The starting design was an antibody Fv set against a thioredoxin family protein from Streptomyces, with its VH loops on an acidic patch and its VL loops across neighbouring hydrophobic and polar surface. All structures and changes in binding described here were computed, and none was measured.

Target sequence: MKYASAVIEVNSVEQFSELLDTEPRLIVMFTATWCGPCRAIKPEFDRQSMEHGTVTFASVDIDRTPELARQFRIRQVPTFFAIVDGEQHDNFSGANWQRLDDMVHYLASH

Starting design: VH: EVKLLESGPGLVAPSESLSITCTISGFSLTDHGVSWIRQPPGKGLEWLGVITKAGRTRFNSLFKSRLSITRDNSKSQVFLEMDSLQTDDTAMYYCAKRRAGAGMDYWGQGTSVTVSS VL: EIVMTQSPKFMSTSIGDRVNITCKATQNEPFLITWYQQKPGQSPQALIFLNTVRFTGVPARFTGSGSGTDFTLTINNVKSEDLADYFCLQSNKSPHTFGSGTKLEIK

Numbering runs sequentially along each chain. Binder residues are marked VH or VL, and unmarked residues are the target's. VH CDR-H3 lay against helical L20 and D21, while arginines of CDR-H2 paired with D85 in a loop. VL covered helical V13, S17 and F72, and its CDR-L3 hydrogen-bonded to E87 and Q88 on a strand. Each trial mutated the best design so far, the incumbent, and was compared with it.

The first trial combined VL N28E+F49N. The CDR-L1 asparagine had hydrogen-bonded to R73, and the framework phenylalanine had rested on S17. Predicted binding was essentially unchanged, and the starting design stayed. The glutamate formed no lasting salt bridge with R73 and the new asparagine only grazed S17, which VL L50 now contacted. Neither original contact seemed essential.

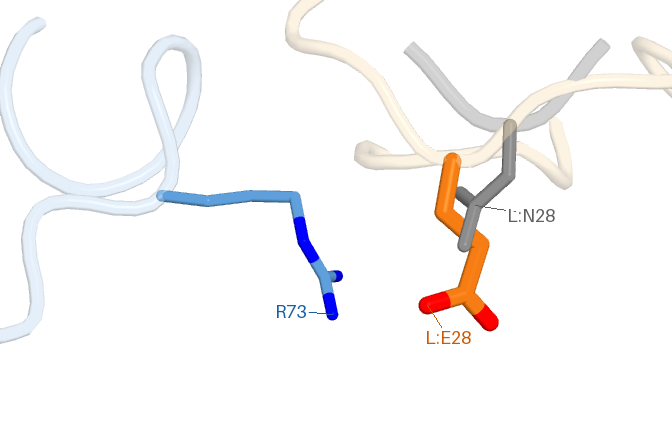
VL N28E beside target R73, with the old side chain gray, the new one orange and target residues blue. The close-ups each come from a single predicted structure, whose polar contacts are dashed; some don't hold up in repeat predictions, and the text doesn't count them.

VL L50K replaced a CDR-L2 leucine that lay against V13. The design ranked far worse, and no reliable pose emerged. Burying a charge against a hydrophobic side chain is costly, which may explain the result.

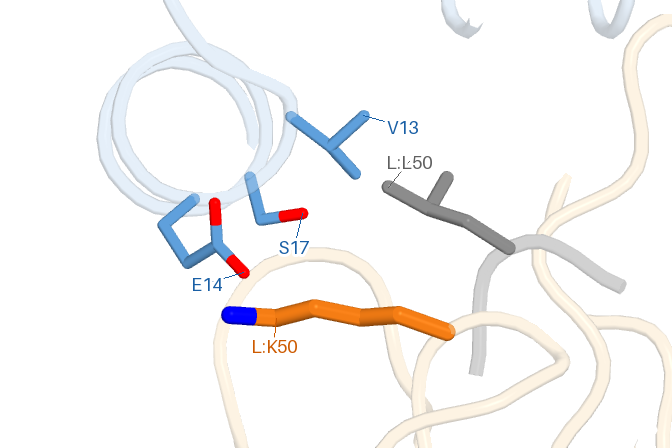
VL L50K with target V13, E14 and S17.

VL S94K+H96Y changed the CDR-L3 residues that hydrogen-bonded to E87. The modelled interaction became much weaker, and the complex could not be placed with confidence. A lysine might seem to suit a glutamate, but the larger side chains may not have fitted around it. Their separate effects were unresolved.

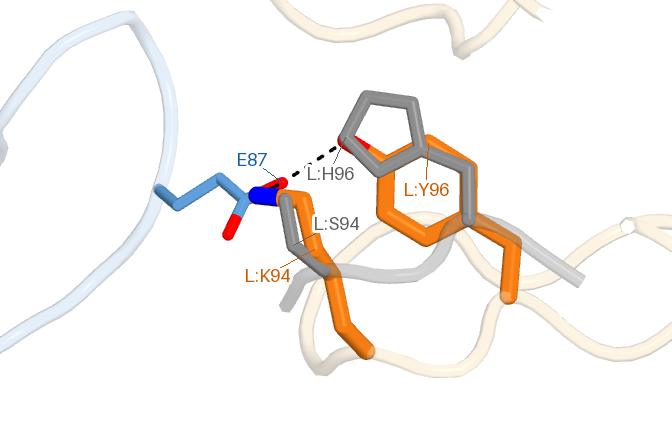
VL S94K+H96Y around target E87.

In VL L32M+H96T, the leucine had packed against F72 and the histidine had bonded to E87. The pair ranked about level with the incumbent and was not kept. Methionine brushed L20, F72 and G86, while threonine made no persistent contact. Elsewhere contacts were traded, with VL P30 reaching F81 and VH R99 pairing with D21 as VH H32 let go of it. The histidine's bond appeared dispensable in this setting.

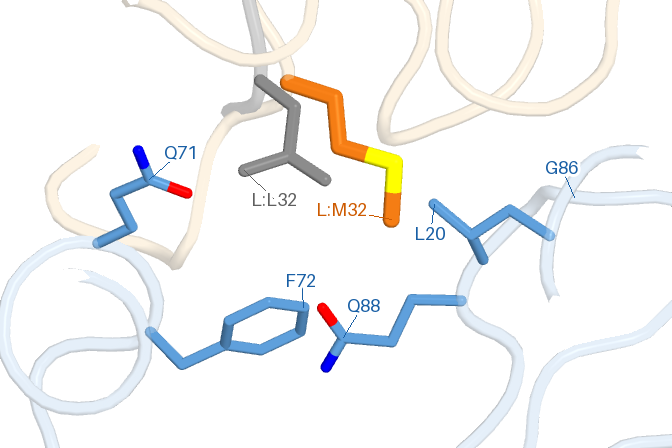
VL L32M with target L20, Q71, F72, G86 and Q88.

VL N92R altered a CDR-L3 residue whose backbone was hydrogen-bonded to the backbone of Q88. Predicted binding fell sharply, leaving no dependable pose. Arginine could in principle make the same main-chain bond, so its length or charge probably disturbed the close approach that the bond requires.

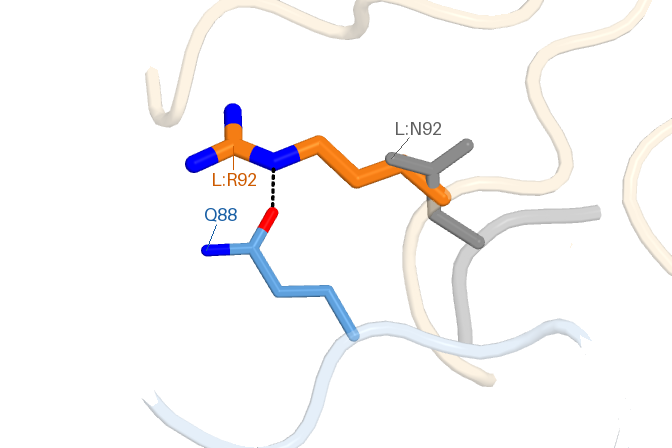
VL N92R next to target Q88.

The next trial joined VH G101Y+VL H96N, at a CDR-H3 glycine in slight contact with L20 and the histidine bonded to E87. It underperformed badly in silico and gave no trustworthy structure. Since threonine had been tolerated in place of the histidine, crowding by the tyrosine was the likelier cause, though it was not tested alone.

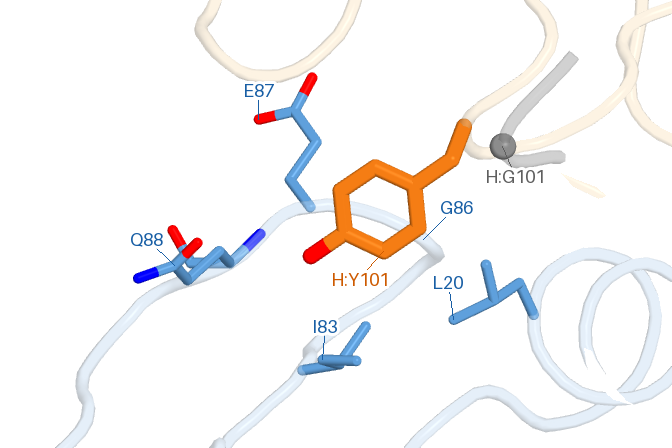
VH G101Y with target L20, I83, G86, E87 and Q88.

VH R58Y+R99Y exchanged arginines that had formed, respectively, a salt bridge with D85 and a hydrogen bond with S17. This design ranked worse. VH Y58 still hydrogen-bonded to D85, but VH Y99 only skimmed D21, and VH A100 lost its packing on L20 and D21. Either the lost charge pairing or an aromatic ring unsettling CDR-H3 could have been responsible.

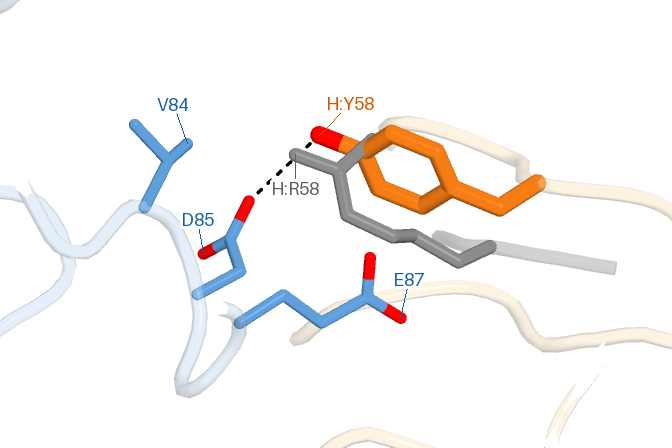
VH R58Y with target V84, D85 and E87.

VH K53T+VL N28S shortened a lysine that lay on T22 and bonded to its backbone, and replaced the asparagine bonded to R73. The ranking hardly moved, so the incumbent remained. Neither new residue held on to the target, and VH A100 stopped packing against D21. These polar contacts apparently contributed little.

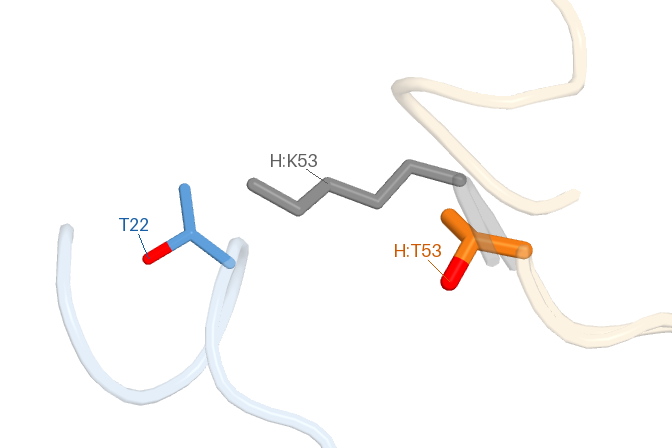
VH K53T near target T22.

VL N28R+N92Y revisited the asparagines bonded to R73 and to the backbone of Q88. The modelled interaction got weaker. The arginine sat near the like charges of R73 and R75. The tyrosine lay against Q88 and hydrogen-bonded to it, but the backbone pairing was gone, as was the salt bridge from VH R58 to D85. Repulsion and a shifted CDR-L3 may both have contributed.

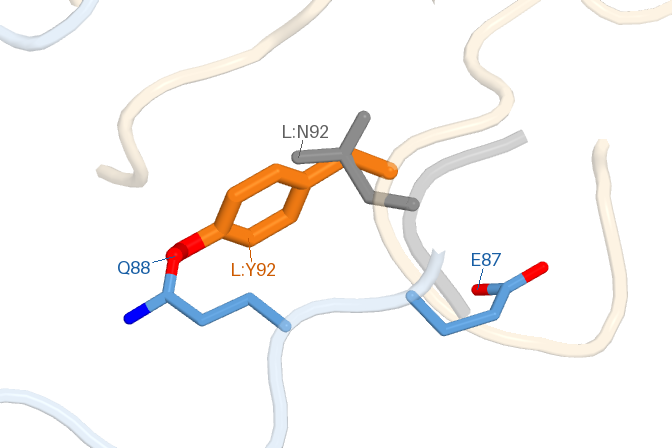
VL N92Y with target E87 and Q88.

VH R99S+A102S changed the CDR-H3 arginine bonded to S17 and an alanine with no stable target contact. Predicted binding improved greatly, and this design became the incumbent. VH S99 scarcely met D21, but VH S102 hydrogen-bonded to the backbone of L20 and used its own backbone to bond to D21. The backbone of VH G101 gained bonds to S17 and D21, and VH R56 reached the backbone of H110. VH H32 lost its bond to D21 and VH A100 its packing. Small residues plausibly let the loop offer its main chain to the helix, although neither serine could be credited alone.

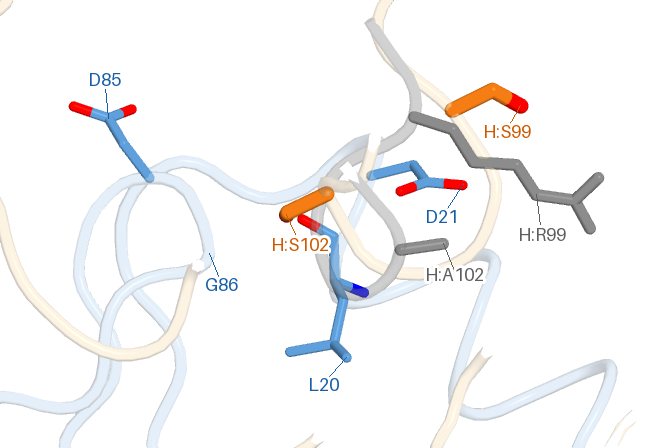
VH A102S+R99S with target L20, D21, D85 and G86, the earlier binder superposed on the new pose.

In VH R98H+VL L32S, the arginine had bonded to the backbone of D85 and the leucine had rested on F72. The result was expected to be a much weaker binder. Neither replacement kept a regular contact, and the bonds from VH G101 to S17 and D21 and from VH S102 to L20 disappeared. New packing by VL N28 and VL F31 did not compensate. Losing either anchor might have loosened the fit.

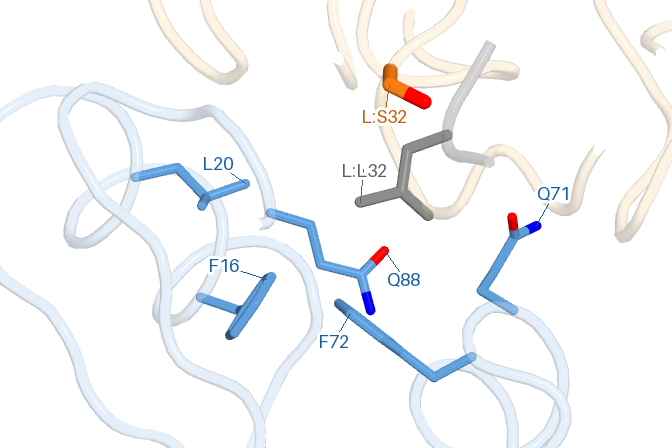
VL L32S with target F16, L20, Q71, F72 and Q88.

VH S99D+VL L32F replaced the serine at the margin of D21 and the leucine on F72. Predicted binding was reduced. The phenylalanine packed broadly against F16, L20, Q71 and F72, but the aspartate brought a negative charge close to D21. Repulsion was a plausible cause, leaving the value of the larger ring unknown.

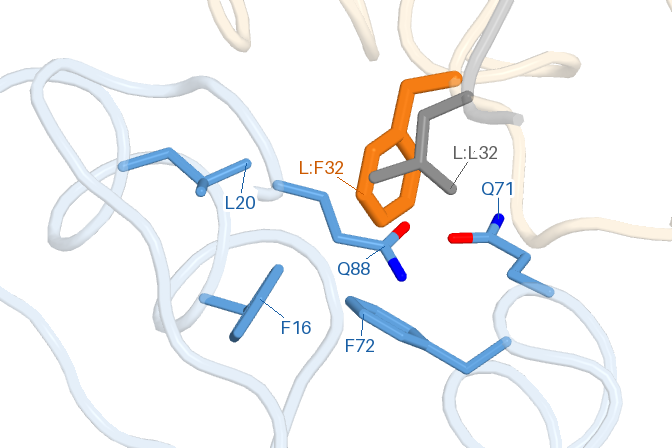
VL L32F with target F16, L20, Q71, F72 and Q88.

VH R58Y+A100K changed an arginine that now bridged both D85 and E87, and an alanine whose backbone bonded to D21. The pair underperformed the incumbent in silico. Tyrosine lay on D85 and hydrogen-bonded to it, while lysine kept the backbone bond without adding a salt bridge. VH G101 lost its bond to S17, and VL S94 gained a backbone bond to E87. Both designs with this tyrosine had fallen behind, suggesting that the charge mattered, though each carried another mutation.

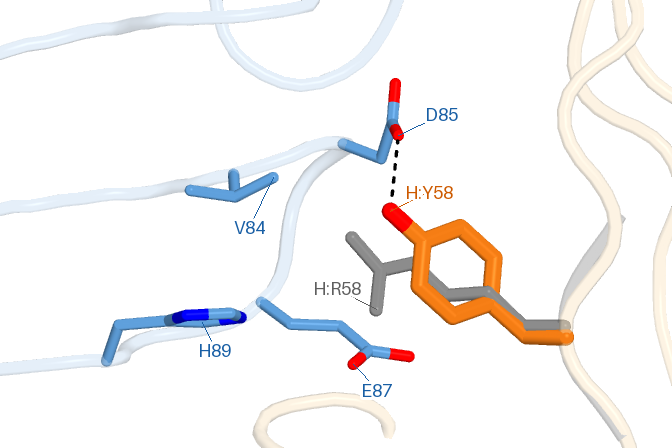
VH R58Y with target V84, D85, E87 and H89.

VL V53N altered a CDR-L2 valine that by now only grazed V13. The modelled interaction got stronger, and the mutation was carried forward. The asparagine touched V13 and Q71 only lightly, while VH R98 gained a bond to the backbone of D21 and VL S94 a backbone bond to E87. The local contacts did not explain the gain.

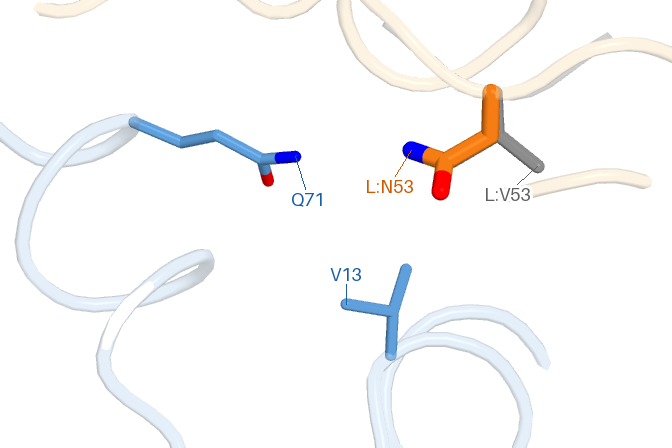
VL V53N with target V13 and Q71.

VH A100S+VL S91T modified the alanine bonded through its backbone to D21 and a serine in faint contact with G86 and E87. This design ranked better and took over as incumbent. Both positions kept the same contacts, and the backbone bond from VL S94 to E87 lapsed. The contacts offered no clear reason for the improvement, nor a way to divide it between the mutations.

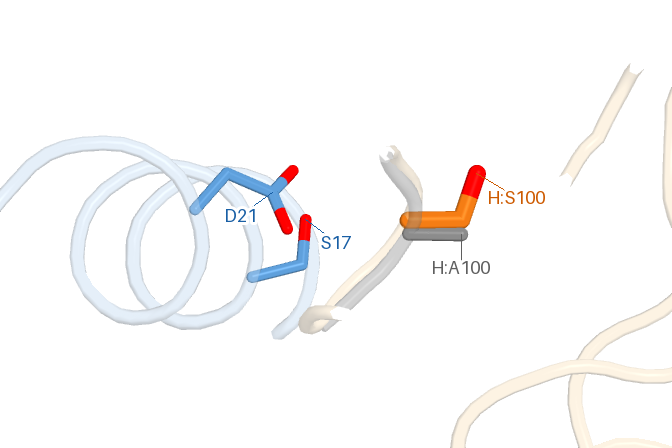
VH A100S with target S17 and D21.

VL L32N put an amide in place of the leucine packed against F72. Predicted binding dropped steeply. The asparagine found no lasting partner, VH R56 lost its packing on P24 and D85, and VH R98 lost its bond to the backbone of D21. New polar contacts elsewhere, including a salt bridge from VL E29 to R73, did not make up for this. Taken with the tolerated methionine and the poorly ranked serine design, this suggested a need for a hydrophobic side chain.

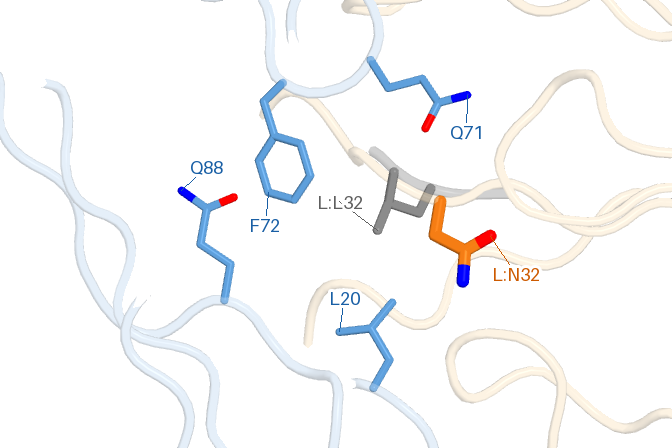
VL L32N with target L20, Q71, F72 and Q88.

VL N53V restored the original valine where the asparagine had since come to hydrogen-bond with E67. The two designs ranked about equally, and the asparagine was retained. Valine made only glancing contact with V13. The earlier advantage of asparagine therefore seemed to depend on its background, or to be less firm than it had looked.

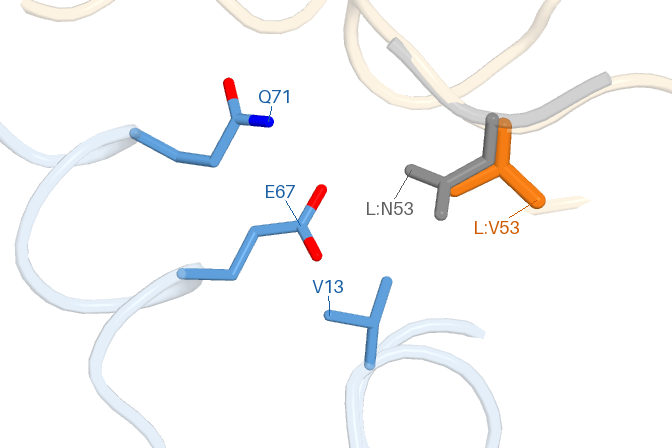
VL N53V with target V13, E67 and Q71.

VL P30N replaced a CDR-L1 proline that packed against F72 and F81 and bonded through its backbone to Q88. Predicted binding stayed much the same, and the proline was kept. Asparagine preserved the F72 packing and the Q88 bond, gave up F81, and added hydrogen bonds to R73 and the backbone of F72. VL N28 and VL E29 also bonded to R73. The polar gains may simply have offset the lost packing.

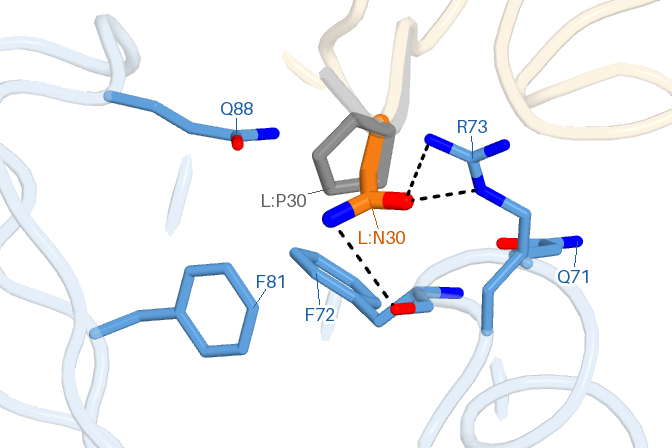
VL P30N with target Q71, F72, R73, F81 and Q88.

The best design overall carried VH R99S+A100S+A102S and VL V53N+S91T. It ranked far better than the start, and its interface was predicted with confidence.

Final design: VH: EVKLLESGPGLVAPSESLSITCTISGFSLTDHGVSWIRQPPGKGLEWLGVITKAGRTRFNSLFKSRLSITRDNSKSQVFLEMDSLQTDDTAMYYCAKRSSGSGMDYWGQGTSVTVSS VL: EIVMTQSPKFMSTSIGDRVNITCKATQNEPFLITWYQQKPGQSPQALIFLNTNRFTGVPARFTGSGSGTDFTLTINNVKSEDLADYFCLQTNKSPHTFGSGTKLEIK

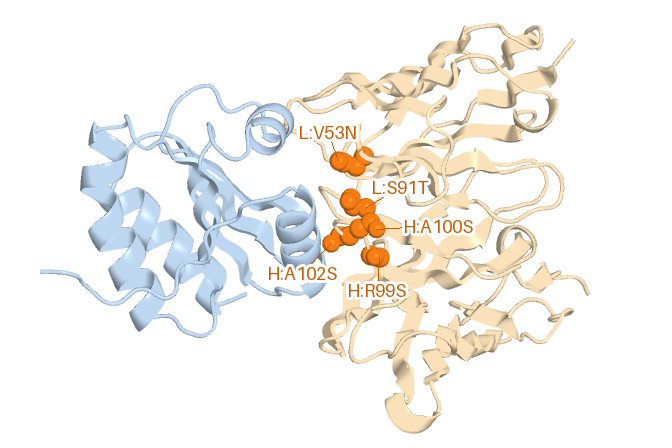
The final complex, with the target pale blue, the binder pale orange and side chains that differ from the start as orange spheres.

Against this target, the predictions favor a CDR-H3 with small residues at VH positions 99 to 102, presenting backbone hydrogen bonds to D21 and a serine to the backbone of L20. They favor arginines at VH 56 and 58 against the acidic D85 and E87, with VH R98 reaching the backbones of D21 and D85, although these arginines were never tested singly. On VL, they favor a hydrophobic residue such as leucine at position 32 against F72, leucine at 50 beside V13 and S17, and a compact asparagine at 92 pairing its backbone with Q88. VL S94 and VL H96 bonded to E87, but the histidine could give way to threonine. VH 53 and VL 28, 30, 49 and 53 also allowed some variation.

The predictions most clearly disfavor lysine at VL 50, arginine at VL 92 and a small polar residue at VL 32. More tentatively, they argue against bulky residues in the small-residue stretch of CDR-H3 or around E87, negative charge beside D21, and positive charge beside R73 and R75.